# Side-chain substitutions in a minibinder against a sporulation protein

A tyrosine on one of the target's helices is the most distinctive residue of this site, touched by seven residues of the starting binder. The target is the stage 0 sporulation protein A homolog from Anaerosporobacter, and the binder is a helical minibinder of 69 residues. Every structure and outcome here is computed, and none comes from a binding measurement.

Target: MLRIAICDDDQALLHSYKNRIKALFESKHVDAIIFDYTKGSKLITECKEVAFDLIFLDIDMPEMSGFDVAEKINDINADTVIIFVTNEEQLVYRSLRYSPFRFIRKAYFVAELSEAIISFLDMYLKRNKTQVFNCINGEIVAINIKDIMYIESNKHKVTVYTQKKDIVTKAKIGELEENLKDFGFIRVHIGYLINMKYIFSIEKTEIIFVNQTSVPMSRHRTEQVKTEFHKYIRSDL

Starting binder: MIDSREYRRRKRQLADRYERRLRRLFPAAARGEASREQGRRLNRLRERAYFQAQRLQEQNRQYLAWVRR

Here is the predicted structure of the unmutated complex.
């Protein structure tokens, strides 16, 4: 279930935009709850209690601009996606300081909203994709790929290390390498497939993770691993 | 990982770089005169800036988690 906010000081416009947004998510068969706010301060307070996935945010509001609101939202939850919706088209360049996903012109709201939601859903689905594991204990477990830190193969035992709990799977590390190749995973050793999201440092013969644990890295793989990590950091994929 | 001061510095540099690039490539956008094709190209560049900013944020989040342990 997606949690969506829209914030604009114009009450009639909020109602119209909310209905349009709701219809688009329904047409994509996506469950969404839409909250509306006429004041940025109320939205900020709610962001401390509600983890919004997406916020449509007007820039020109009394008391607190949408830029000020966006800055505070980013401090509260970096995963919240912001789309600006505004008549202030001249702000398109400066808006980049607030890391917006899209900048929608109110004059073209209907046309630009559809593209923005489709693009958001493509990103959201990719970020929340799961890998299904057949565990050796007979359980079938779905793990969000973003939560997988690394995968170890040792003496025919394949262990998936996550942020919450570890599982032992029947799957082979080579199959997992192929399944996870588009999600920022790289084989650093015959027995280790790692998520580059969690790399703290690349050393001569090991990878150190952000939690300060480490795994070995084959010397023959070092140059390729560094190359792929630099590409990953640039966010070109 | 990066500390919060370095994160803010790199985020500002990223934004300034993309702002200059958007002004140069899409000068008509601020006047509401960008074509549909120009809008699509602008959105691709905005999206690149968005994802680069997200990666900086993740590096800072990792630093903050490390410090709090």
């Amino acid at each position: 279930m997606l949690r969506i906010a829209i914030c604009d000081d114009d009450q009639a416009l909020l109602h119209s935009y909310k209905n349009r947004i709701k219809a688009l998510f329904e047409s994509k068969h996506v469950d969404a709850i839409i909250f509306d706010y006429t004041k940025g301060s109320k939205l900020i307070t709610e962001c401390k209690e509600v983890a919004f996935d997406l916020i449509f945010l007007d820039i020109d509001m009394p008391e607190m601009s949408g830029f000020d609101v966006a800055e505070k939202i980013n401090d509260i939850n970096a995963d919240t996606v912001i789309i600006f919706v505004t008549n202030e088209e001249q702000l398109v360049y400066r808006s980049l300081r607030y890391s917006p996903f899209r900048f929608i012109r109110k004059a073209y709201f209907v046309a630009e909203l559809s593209e923005a939601i489709i693009s958001f859903l493509d990103m959201y689905l990719k970020r929340n994709k799961t890998q299904v594991f057949n565990c050796i204990n007979g359980e079938i477990v779905a793990i969000n790929i973003k939560d997988i830190m690394y995968i170890e193969s040792n003496k025919h035992k394949v262990t998936v290390y996550t942020q919450k709990k570890d599982i032992v799977t029947k799957a082979k590390i080579g199959e997992l390498e192929e399944n996870l190749k588009d999600f920022g995973f790289i084989r650093v050793h015959i027995g280790y497939l790692i998520n580059m999201k969690y790399i703290f440092s690349i050393e001569k013969t090991e990878i150190i993770f952000v939690n300060q644990t480490s795994v070995p890295m084959s010397r023959h793989r070092t140059e390729q691993v560094k190359t792929e990590f630099h590409k990953y950091i640039r966010s070109d994929l | 990982m990066i500390d919060s001061r370095e994160y803010r510095r790199r985020k500002r540099q990223l934004a300034d770089r993309y702002e200059r690039r958007l002004r140069r490539l899409f000068p008509a956008a601020a006047r509401g005169e960008a074509s549909r094709e120009q809008g699509r190209r602008l959105n691709r560049l905005r999206e690149r800036a968005y994802f680069q900013a997200q990666r900086l944020q993740e590096q800072n989040r990792q630093y903050l988690a490390w410090v709090r342990r």

Each trial is compared with the baseline, the best design so far, which at first is the starting binder.

## 1. L22Y and P27S

Binder L22, in helix 1, rests against target Y93 and L96, while P27, in helix 2, makes a backbone hydrogen bond to Y93. Substituting both is predicted to be severely damaging. The variant cannot be placed reliably on the target, so there are no new contacts to interpret.

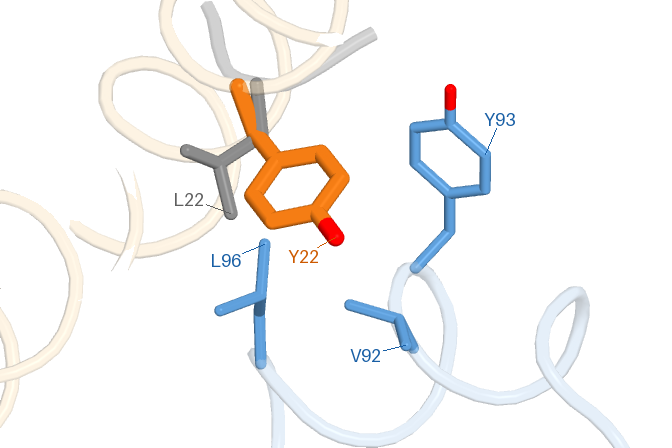
L22Y beside target V92, Y93 and L96, with the old side chain gray, the new one orange and target residues blue. Dashes in these pictures mark polar contacts in a single prediction; a bond that most other predictions lack is treated as absent in the text.

## 2. P27E and L42A

Binder P27, bonded to target Y93, becomes glutamate, and L42, which meets target V92 from helix 3, becomes alanine. The design ranks far worse. Again the binding arrangement is uncertain. Losing proline's rigidity could underlie both results, but neither trial isolates it.

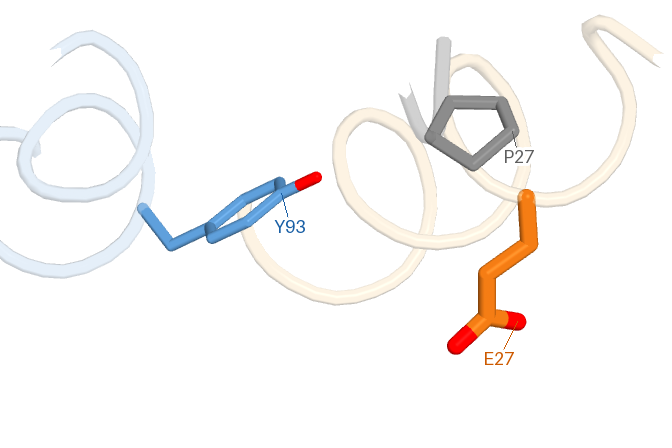
P27E beside target Y93.

## 3. A30I

In helix 2, binder A30 touches target Q90 and Y93 and bonds to the tyrosine through its backbone. Isoleucine is expected to hurt. It keeps only the packing against Y93, and nearby binder P27 and G32 lose their backbone bonds. A β-branched side chain may fit this corner poorly.

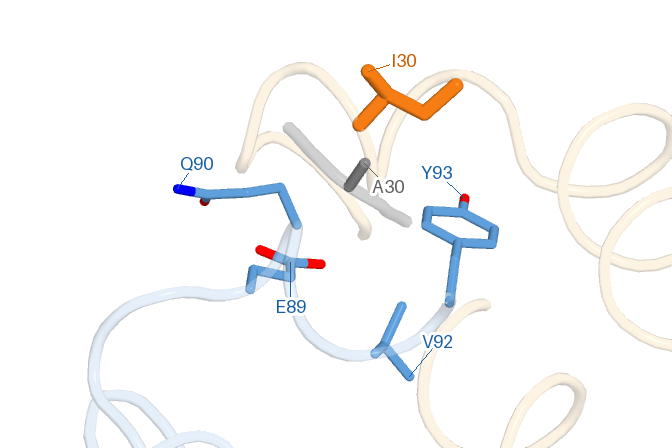
A30I with target E89, Q90, V92 and Y93.

## 4. A53H and W66T

Along helix 3, binder A53 grazes target S99 and W66 lies against target Q212. This variant is predicted to bind more weakly. H53 gains a hydrogen bond to S99, but T66 finds no lasting partner. Losing the broad indole ring may outweigh the new bond, though either substitution could be responsible.

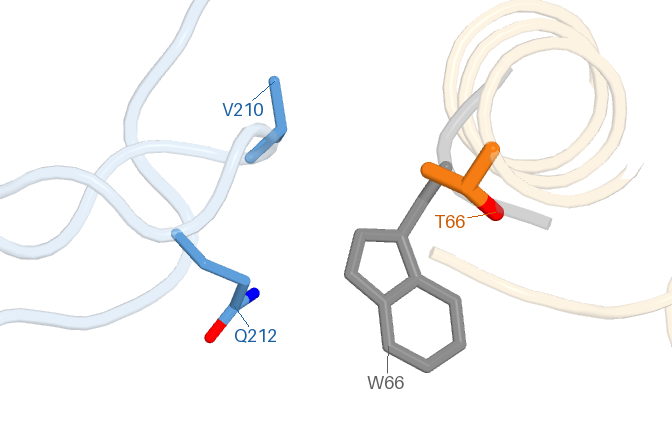
W66T near target V210 and Q212.

## 5. R48F

Binder R48, in helix 3, makes only faint contact with target D236. Phenylalanine is predicted to be highly damaging. F48 reaches target I233, but the binder shifts and the salt bridge from its E19 to target R97 breaks. The new hydrophobic contact seems to come at the expense of the overall fit.

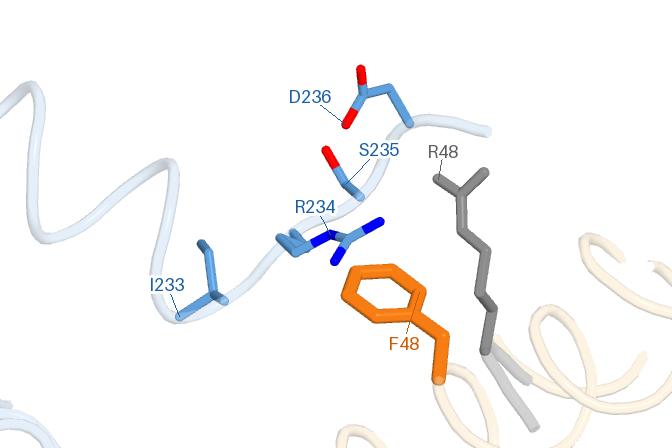
R48F with target I233, R234, S235 and D236.

## 6. A29P

Binder A29 sits in helix 2 against target Y93. With proline here, the design ranks worse. P29 only brushes target E89 and Q90, and neither it nor binder A30 now packs against Y93. Proline, lacking an amide hydrogen, probably distorts this short helix.

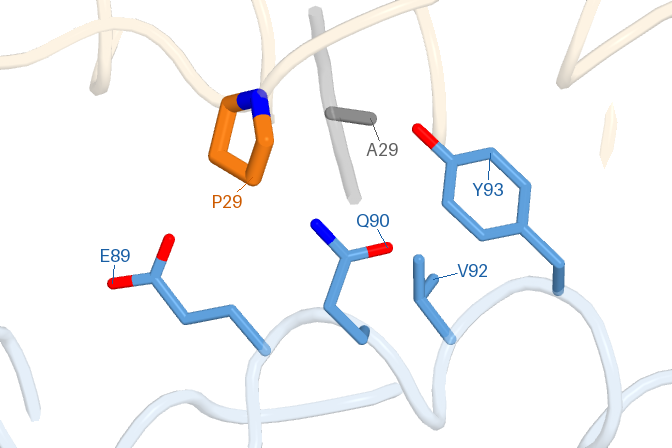
A29P with target E89, Q90, V92 and Y93.

## 7. R23L and F51V

Binder R23, in helix 1, leans on target Y93, and F51, in helix 3, on target M123. The pair is expected to hurt badly. L23 still meets Y93, whereas V51 has no consistent contact. Valine is plausibly too short to replace the ring, although removing the arginine may also matter.

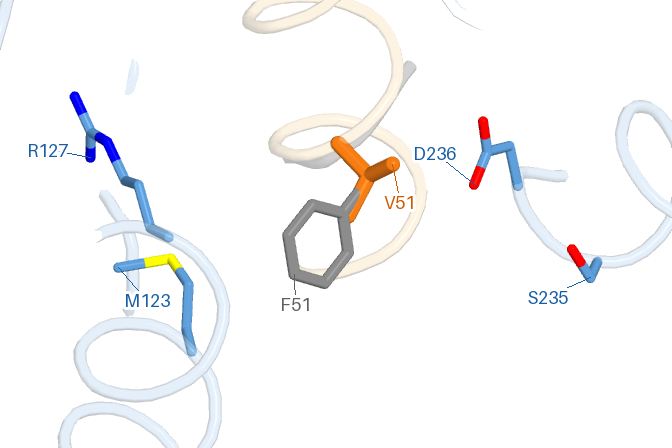
F51V near target M123, R127, S235 and D236.

## 8. R23K and G32S

Binder R23 touches target Y93, and loop residue G32 makes a backbone hydrogen bond to target E89. The substituted design is predicted to bind much more weakly. K23 stays against Y93, but S32 loses the bond and lies loosely near target R105 and Y108. The loop may need glycine's backbone freedom, though the two effects cannot be separated.

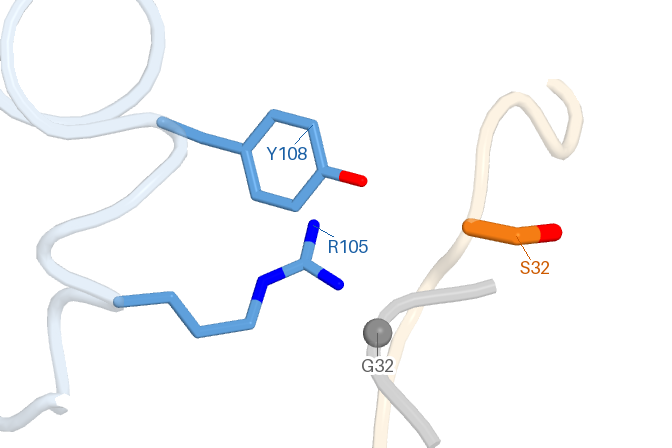
G32S near target R105 and Y108, with the old binder superimposed on the new pose.

## 9. A30E and Q54M

Binder A30 contacts target Q90 and Y93, while Q54, in helix 3, skims target A78 and R127. Together the substitutions are predicted to be advantageous, and both enter the baseline.

E30 keeps the packing and backbone bond to Y93, and M54 only grazes target A78 and S99. Binder A15 and Y18 gain contact with target L96, so a better seating of helix 1 may contribute. The backbone bonds from binder P27 and G32 disappear here too, suggesting that their loss alone does not explain the earlier setbacks.

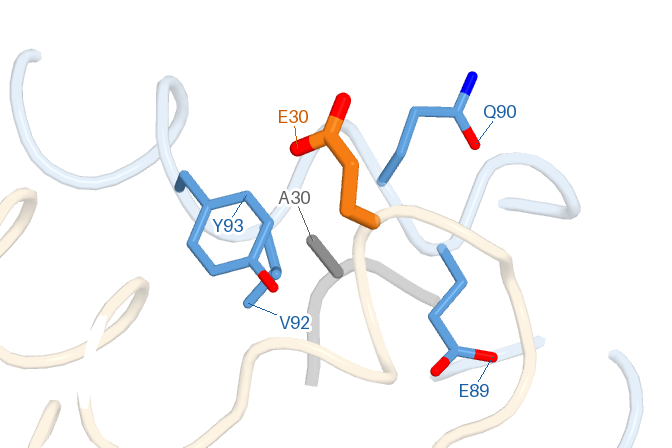
A30E with target E89, Q90, V92 and Y93.

## 10. R36L and G39M

Early in helix 3, binder R36 lies against target Y108, and G39 scarcely reaches target R105 and E112. The variant is predicted to bind more tightly and becomes the baseline.

L36 spans target Y108, A111 and E112, and M39 packs against R105 and E112. Even charged residues offer nonpolar carbons along their side chains, and covering these may be the benefit. Replacing glycine may also steady the helix.

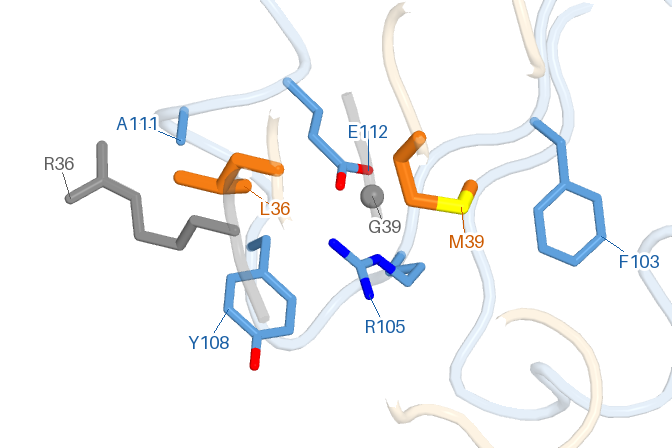
R36L and G39M with target F103, R105, Y108, A111 and E112.

## 11. A34W

Binder A34, in the loop before helix 3, makes a backbone hydrogen bond to target R105. Tryptophan ranks worse. W34 keeps that bond, adds one to target E89 and packs against V92 and R105. However, binder L36, R40 and N43 lose contacts with target Y108, E115 and R102, respectively. The bulky ring may gain locally by nudging helix 3 away.

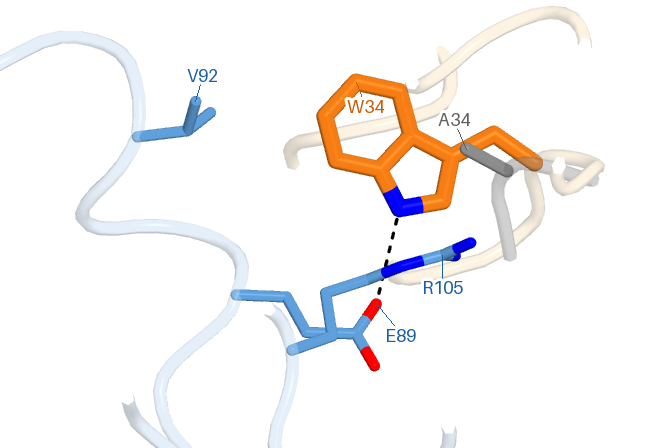
A34W with target E89, V92 and R105.

## 12. Y18K and L22E

In helix 1, binder Y18 and L22 both touch target L96, and L22 also meets Y93. The two charged replacements are predicted to be tolerated, with no clear gain, so the baseline stays. K18 and E22 keep the same partners, presumably through their methylene groups. Being a helical turn apart, they might also offset each other's charge.

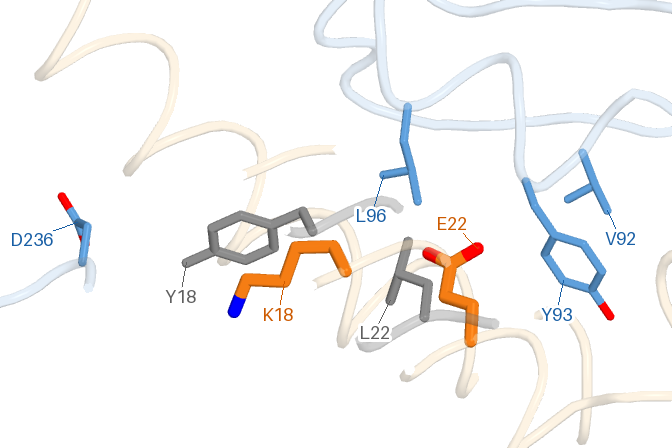
L22E and Y18K with target V92, Y93, L96 and D236.

## 13. R46M

From helix 3, binder R46 hydrogen-bonds to target S95 and the backbone of V92, and rests against L96 and R102. Methionine is expected to help and is carried forward.

M46 gives up both bonds but contacts target L96, P100, F101, R102 and F103. This largely hydrophobic patch probably suits a flexible, uncharged side chain better than arginine, whose hydrogen bonds may not repay the cost of taking its charge out of water.

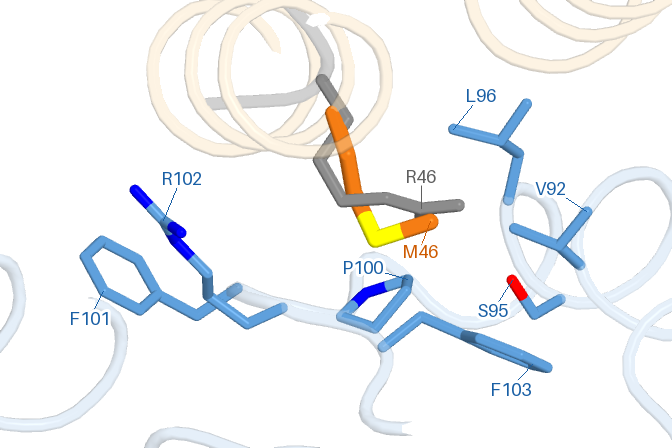
R46M with target V92, S95, L96 and P100 through F103.

## 14. E30A and M39F

Binder E30 packs against and bonds to target Y93, and M39 lies on target R105. This pair ranks about level with the baseline and is not kept. A30 preserves both Y93 interactions, suggesting that they do not need glutamate. F39 adds target E89, V92 and F103, while binder E33 loses its backbone bond to E89, so gains and losses may cancel.

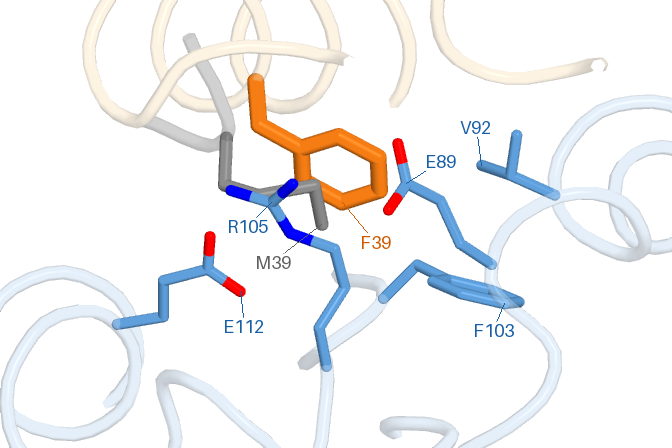
M39F with target E89, V92, F103, R105 and E112.

## 15. Q57R

Binder Q57, in helix 3, touches target A78 and hydrogen-bonds to D79. Arginine is predicted to make little difference, and the baseline is unchanged. R57 retains A78 but loses the bond and forms no salt bridge with D79, which may be why the added charge brings no benefit.

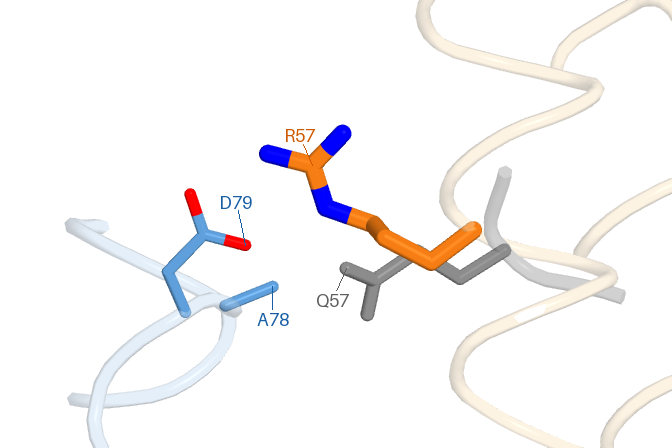
Q57R beside target A78 and D79.

## 16. R23D and G32K

Binder R23 rests on target Y93, while G32 now only skims target E89. Much weaker binding is predicted for this variant. D23 nearly loses Y93, and K32 meets target Q90. The bond from binder F26 to Y93 and the salt bridge from binder E19 to target R97 both vanish. Either substitution could be unseating the segment around the tyrosine.

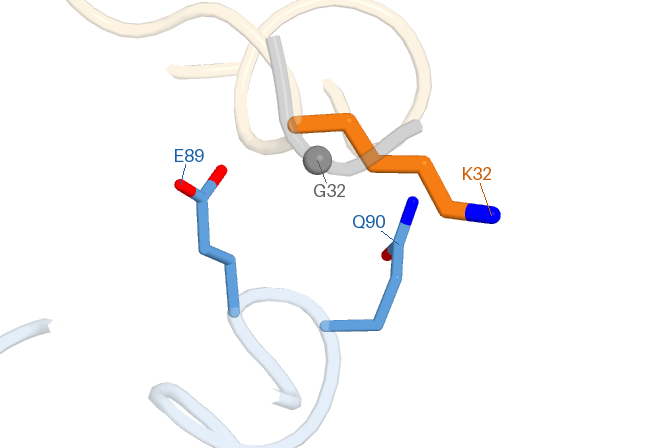
G32K beside target E89 and Q90.

## The final design

The overall best is the design from trial 13, which carries A30E, R36L, G39M, R46M and Q54M and ranks far better than the start.

Final binder: MIDSREYRRRKRQLADRYERRLRRLFPAAERGEASLEQMRRLNRLMERAYFQAMRLQEQNRQYLAWVRR

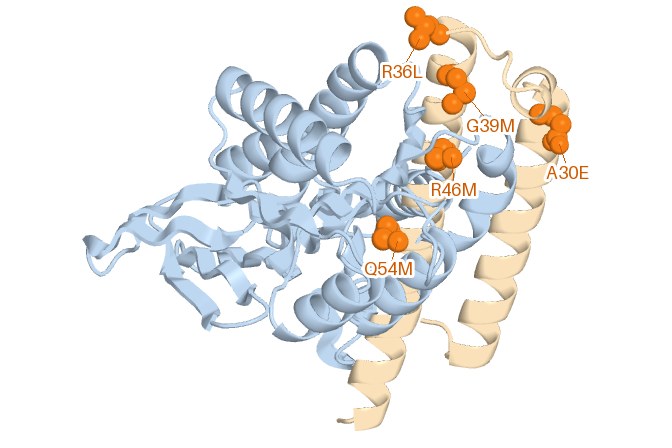
The final complex, with the target pale blue, the binder pale orange and side chains that differ from the start shown as orange spheres.

## What this target wants from a binder

The predictions favor a binder that surrounds target Y93 using positions 19, 22, 23, 26, 29 and 30, with binder E19 also pairing with target R97. Alanine suits position 29, and alanine or glutamate suits 30. Positions 18 and 22 accept a lysine and glutamate pair. Binder R23, P27 and G32 are best retained, although they are only ever replaced alongside another residue.

Along helix 3, the predictions favor nonpolar side chains. The clearest case is methionine at 46, facing target L96 and P100 through F103. Leucine at 36 and methionine at 39 are favored as a pair, and phenylalanine also appears acceptable at 39. The binder's aromatic Y50 and F51 cover target F101 and M123. Salt bridges accompany this packing, from binder R40 and R44 to target E115, E47 to target R102, and R61 to target D79.

The predictions disfavor proline at binder position 29, isoleucine at 30, tryptophan at 34 and phenylalanine at 48. Paired trials also caution against shrinking binder L42, F51 or W66. An added contact appears worthwhile only when the rest of the interface stays well seated.